User: A pair of neighbouring histidines marks a strand of my target, a DUF5753 domain-containing protein from Streptosporangiaceae. How does my 64-residue minibinder meet it?

Target: MDNHRAVPLAVNEATVENDDKALVIVQRLLRERGVRSQRHHTISLGLFPGSEVTWPDRPMRSRLDRYPPELTVIDSGGRQDATVTMGLHSGCYLVSLREDPDPHTVPRKHPEKVVELILAARSECGS

Starting binder: SSYYPETKDVTIPKGSKVTIRIPMDDGYVVVVLKEESPDTRILEVYDAKTGKLLAKHRIKVEQQ

Folding the sequences together gives this model.
């Protein structure tokens, strides 16, 4: 339910913060290895008419949604090598590699293994 | 950079959404939504660590 081409599900602020903390750890480890990466936060503002009864002083409702953050790993040519997110139910790292659309799952307590997976994928392309 | 980001003005149809993807190098984001007028909202995104404004959008619903 938390993957594939479906529209991402909105999550609460605490989930965004918790997921982002896990991604920061991976980003830091990648940086120590000289690998570029970028975290992205996605925010959606929906603007709707009021209830079925339109109020002149309240013509519009708004809803602010936050989505799970993503860590994108970028090669030297600016192409995306990998995307890392957190599993909504599992809390694990979900690692999507450019050449393999099925995500790899890594326990949250082992961010170093996410880095190893990404580096291994990059070496296979460059060797 | 250190300069104030320009406000992006966006006009959208009623019932639609504005989706914004914010790149972050470090720290966390705080999102502030303000009502400027009944048909206009201000969306501000801050770096929670530094308080620096990262993005500002003025979103107005199309008048029809």

Reply: The binder's second strand pairs with that strand through backbone hydrogen bonds to target His41, Ile43, Leu45 and Leu47. All structures and outcomes here are computed predictions, untested by experiment.

User: Binder Pro23 rests on target Gln38, while Glu6, in a loop, has no steady contact. Is the Glu6Lys/Pro23Gly mutant a stronger or weaker binder than the parent sequence, meaning the best design so far?

Reply: Weaker, by prediction, with no reliable placement on the target. Glycine may loosen the end of the pairing strand, though the two mutations cannot be separated.

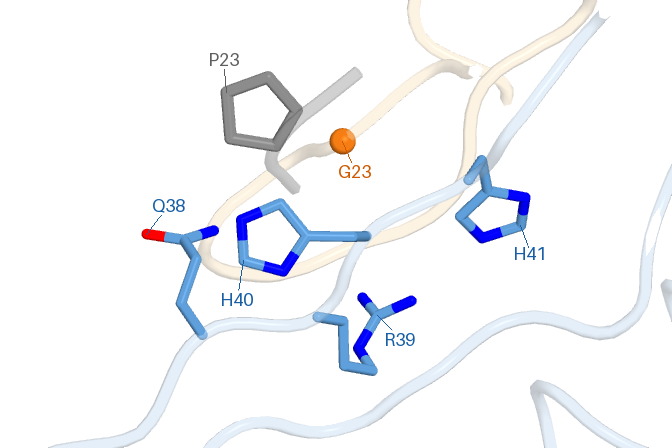
Pro23Gly overlaid on the parent pose near target Gln38 to His41, with the old side chain gray, the new orange and the target blue. The close-ups each come from a single predicted structure, whose polar contacts are dashed; the description keeps to bonds found in a majority of the models.

User: Binder Ile20 pairs with target Ile43, and loop residue Asp39 grazes target Met60. Does Ile20Val with Asp39Pro strengthen binding?

Reply: No, predicted binding gets weaker. Both contacts persist, but others rearrange, and binder Val29 leaves target His41. Valine may fill less space, or proline may strain the loop.

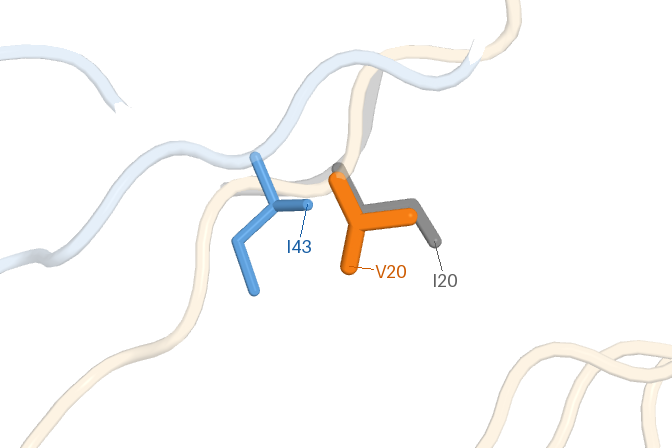
Ile20Val with target Ile43.

User: Binder Arg21 lies against and hydrogen-bonds to target His40, and forms a salt bridge with target Glu70. Binder Asp25 hydrogen-bonds to target Arg31 and Gln38. Suppose Arg21Ile and Asp25Leu were present: would the binder be poorer?

Reply: Yes, it is predicted to be far poorer, with no dependable pose. Hydrocarbon side chains cannot supply hydrogen bonds or a salt bridge, which probably matters here.

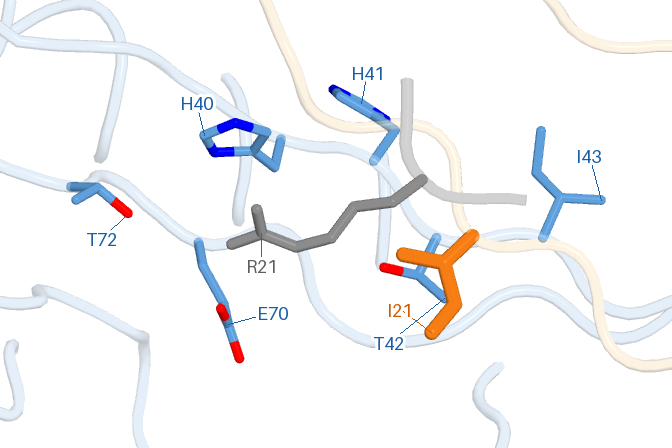
Arg21Ile overlaid on the parent pose near target His40 and Glu70.

User: Binder Gly15 makes a backbone hydrogen bond with target Leu47. Predict the consequence of Gly15Ser for target engagement.

Reply: Probably no change, so glycine stays. Serine keeps the bond, presumably because it requires only backbone atoms.

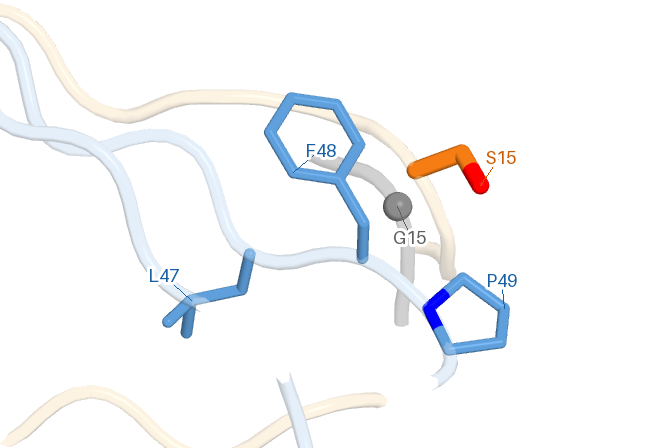
Gly15Ser with target Leu47, Phe48 and Pro49.

User: In the binder's third and fourth strands, Leu33 touches target Leu45 and Thr40 brushes target Met60. Is Leu33Trp/Thr40Trp stronger or weaker than the parent sequence?

Reply: Much weaker in the prediction, which finds no convincing way to dock it. One or both bulky rings may crowd the interface.

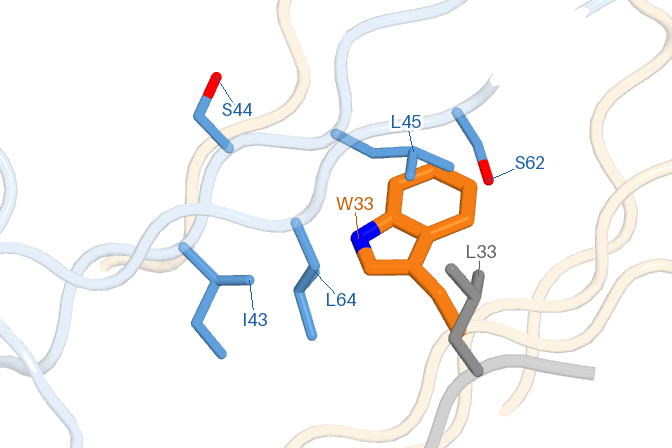
Leu33Trp overlaid on the parent pose near target Ile43, Leu45 and Leu64.

User: Binder Asp47, in the fourth strand, has no lasting target contact. Does Asp47Asn strengthen binding?

Reply: Yes, it strengthens predicted binding and joins the parent sequence. The asparagine makes no steady contact either. Elsewhere, binder Pro23, Met24 and Arg41 gain packing on target His40, His41 and Leu47 respectively, while some contacts with target arginines disappear. The contacts do not explain how removing this charge helps.

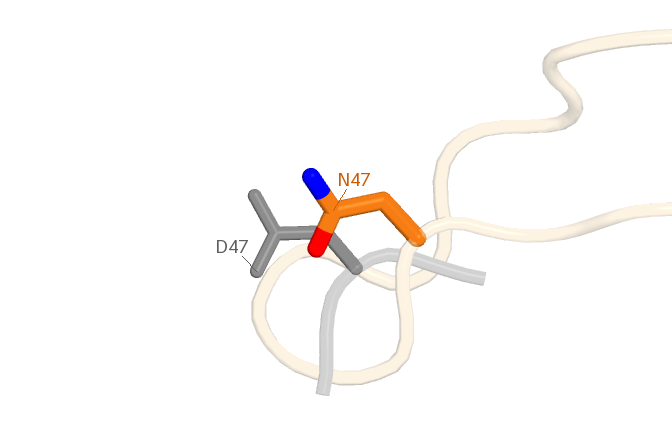
Asp47Asn, with no target residue near enough to draw.

User: Binder Ile20 pairs with target Ile43, and loop residue Gly27 skims target Asp20 and Arg39. Would Ile20Met with Gly27Ala make a poorer binder?

Reply: Yes, a far poorer one is expected, and its placement is uncertain. Methionine lacks isoleucine's strand-favoring branch, and alanine may restrict the loop; either could be responsible.

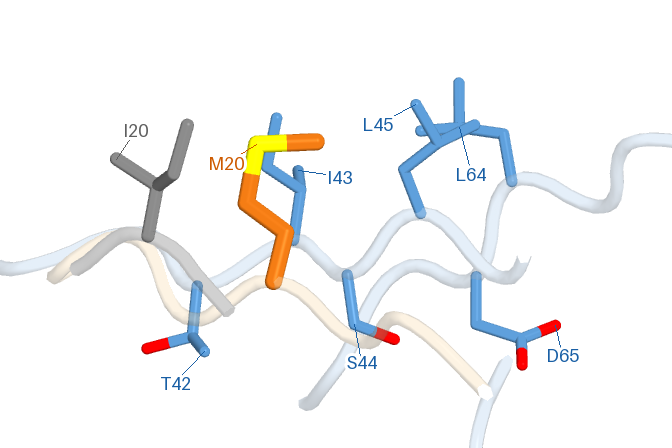
Ile20Met overlaid on the parent pose near target Ile43, Leu45 and Leu64.

User: Binder Val29 sits against target His41, and fifth-strand Val61 against target Leu47 and Met60. What would Val29Asn with Val61Trp do to engagement?

Reply: Probably weaken it greatly. The binder adopts a different pose, with its Asn29 on target Leu47 and its Trp61 lacking a steady partner. Added polarity at one hydrophobic contact or added bulk at the other may spoil the original fit.

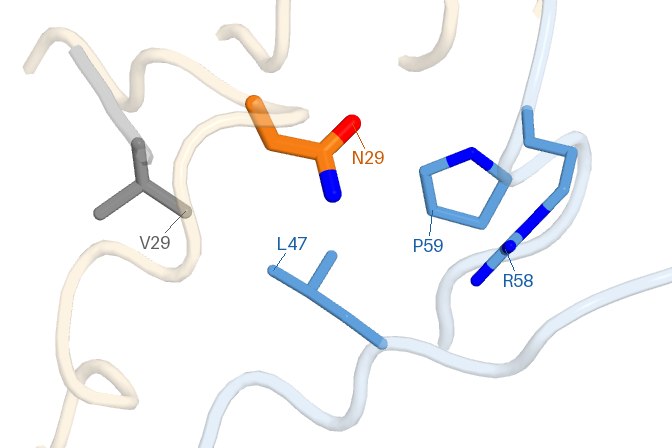
Val29Asn with target Leu47, Arg58 and Pro59, the parent overlaid on the mutant pose.

User: Binder Arg41, in the fourth strand, lies across target Leu47 and Met60. Is Arg41Tyr stronger or weaker?

Reply: Neither: it is predicted to be about on par, so arginine stays. Tyrosine keeps only the contact with target Met60, where its ring may substitute for arginine's hydrocarbon stem.

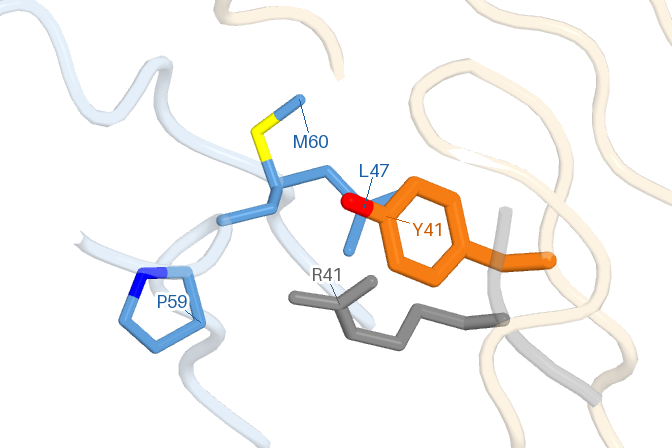
Arg41Tyr with target Leu47, Pro59 and Met60.

User: Binder loop residue Lys14 only just reaches target Leu47 and Pro49, while binder Val29 contacts target His41. Does Lys14Ile with Val29Leu strengthen binding?

Reply: Yes, modelled binding improves, and both enter the parent sequence. Ile14 nestles against target Phe48, Pro49 and Met60, and Leu29 retains the histidine contact, although binder Ile59 leaves target Leu47. Covering that hydrophobic patch is a plausible reason, but neither mutation is tested alone.

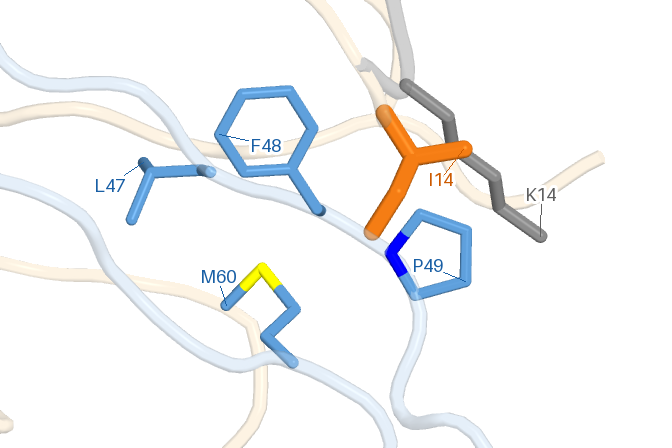
Lys14Ile with target Leu47, Phe48, Pro49 and Met60.

User: Binder Arg21 engages target His40 and Glu70, and binder Asp39 lightly touches target Met60. With Arg21Asn and Asp39Leu, would the binder be poorer?

Reply: Yes, far poorer by prediction. It docks differently, with Asn21 hydrogen-bonding to target Ser44, Leu45 and Leu47, and Leu39 making no steady contact. Short, neutral asparagine cannot reproduce the salt bridge, which may help keep the strands aligned.

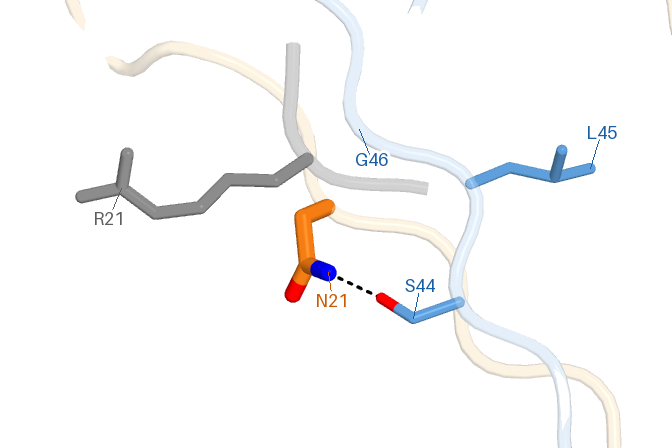
Arg21Asn with target Ser44, Leu45 and Gly46, the parent overlaid on the mutant pose.

User: Binder Asp25 now has a backbone hydrogen bond to target Arg39. Predict the effect of Asp25Ser on engagement.

Reply: Probably none, and aspartate stays. The bond survives and binder Met24 gains packing on target Arg39, so the negative charge seems dispensable in this loop.

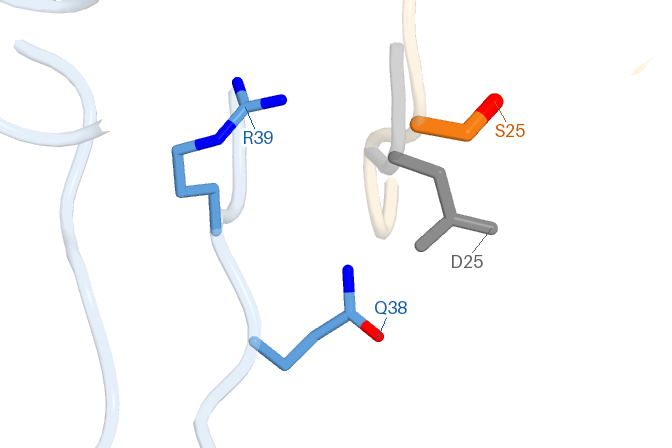
Asp25Ser with target Gln38 and Arg39.

User: Binder Thr19, on the pairing strand, touches target Ser44. Is Thr19Met stronger or weaker than the parent sequence?

Reply: Neither, as modelled, so it is not carried forward. Methionine keeps that contact and also reaches target Tyr67, but an extra contact need not bring a benefit.

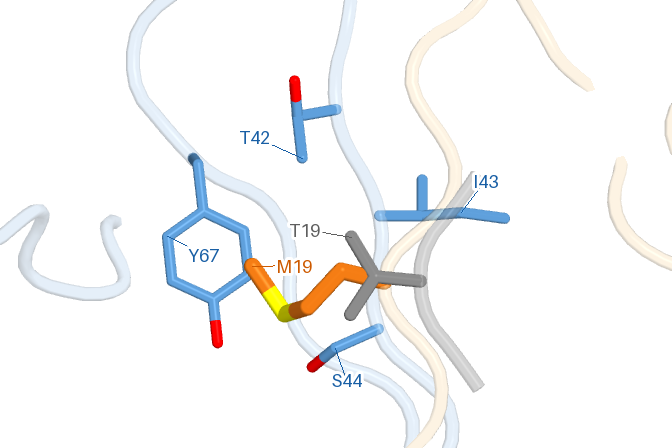
Thr19Met with target Ser44 and Tyr67.

User: Binder Asp26 grazes target Arg39, and third-strand Val31 rests on target Ile43 and Leu64. Does Asp26Val with Val31Leu strengthen binding?

Reply: No, computed binding gets much weaker, and no trustworthy pose emerges. Leucine may overfill a snug space, or the loop may miss its aspartate beside the target's arginine.

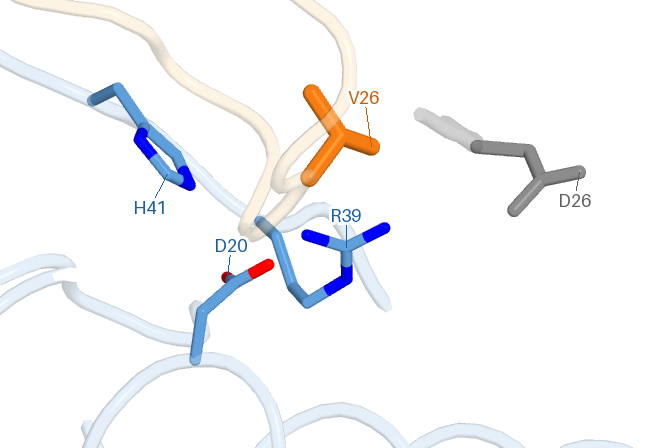
Asp26Val overlaid on the parent pose near target Asp20, Arg39 and His41.

User: Binder Thr19 meets target Ser44, and binder Val61 meets target Leu47 and Met60. Suppose Thr19Tyr and Val61Trp were present: would binding suffer?

Reply: Yes, severely, according to the prediction. Tyr19 adds target Tyr67 and Trp61 lies along target Leu45 to Leu47, but the pose shifts. Binder Ser16 loses its backbone bond to target Leu47, and binder Ile14 and Arg41 leave target Phe48 and Met60 respectively. Both mutants containing Trp61 fare badly, which casts suspicion on its bulk without isolating it.

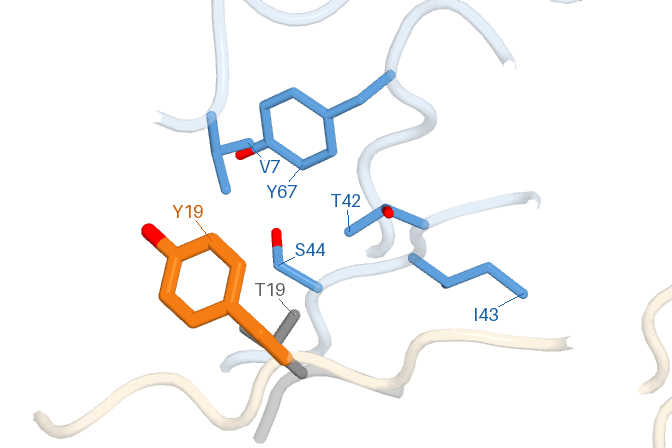
Thr19Tyr with target Thr42, Ser44 and Tyr67.

User: Binder Ile22 pairs backbone to backbone with target His41. What would Ile22Gln mean for engagement?

Reply: Probably much weaker engagement. The pose shifts, Gln22 has no steady contact, and binder Asp25 and Arg41 lose target Arg39 and Leu47 respectively. Isoleucine's branched, hydrophobic side chain likely holds the backbone in position for pairing.

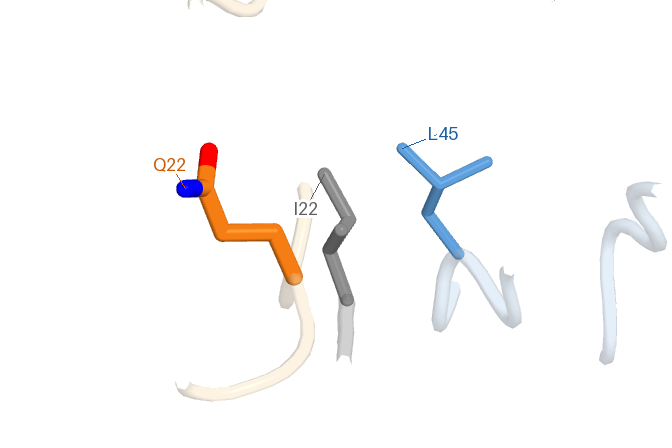
Ile22Gln with target Leu45, the parent overlaid on the mutant pose.

User: Binder Ile20 pairs with and presses against target Ile43, while binder Arg21 holds target His40 and Glu70. Is Ile20Leu/Arg21Leu stronger or weaker?

Reply: Far weaker in the prediction, without a well-defined pose. Leucine changes the shape at one position and removes the charge at the other. Every mutant altering either residue does worse, suggesting that both matter, though each carries a second mutation.

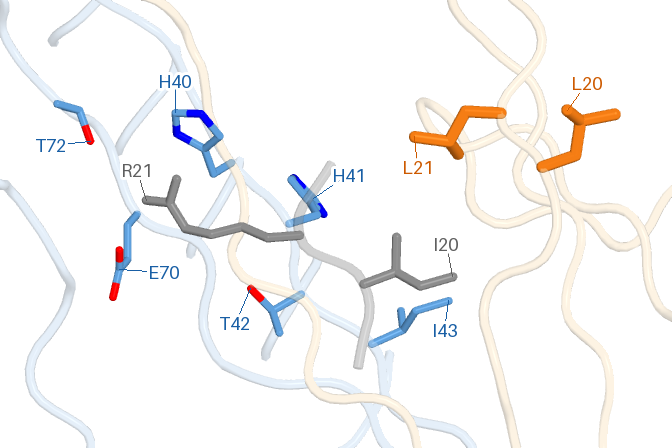
Ile20Leu and Arg21Leu overlaid on the parent pose near target His40, Ile43 and Glu70.

User: Which design is best overall?

Reply: The one carrying Lys14Ile, Val29Leu and Asp47Asn. It is predicted to bind far better than the starting binder, with a confidently modelled interface.

Final binder: SSYYPETKDVTIPIGSKVTIRIPMDDGYLVVVLKEESPDTRILEVYNAKTGKLLAKHRIKVEQQ

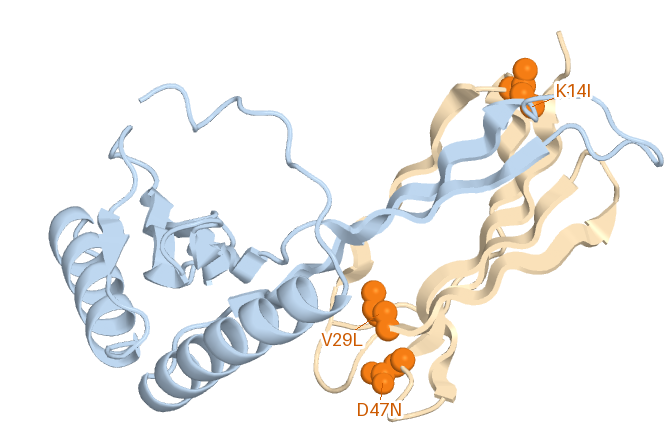
The final complex, with the target pale blue, the binder pale orange and the mutated side chains as orange spheres.

User: What does this target want from a binder?

Reply: The predictions favor backbone pairing from binder Gly15 to Met24 along target Leu47 to Arg39. Within that stretch they favor branched, hydrophobic isoleucine at binder position 22 and probably 20, with arginine between them to reach target His40 and Glu70.

Around the strand, they favor moderately sized hydrophobic side chains: binder Ile14 on target Phe48, Pro49 and Met60, Leu29 on target His41, Val31 on target Ile43 and Leu64, Leu33 on target Leu45, and Val61 on target Leu47 and Met60. Asparagine is preferred to aspartate at binder position 47, while positions 15, 19, 25 and 41 each tolerate a single mutation without gain.

The clearest thing to avoid is glutamine at binder position 22. Paired mutations also argue, less directly, against removing Arg21, putting glycine at position 23, or enlarging the side chains at 31, 33 and 61.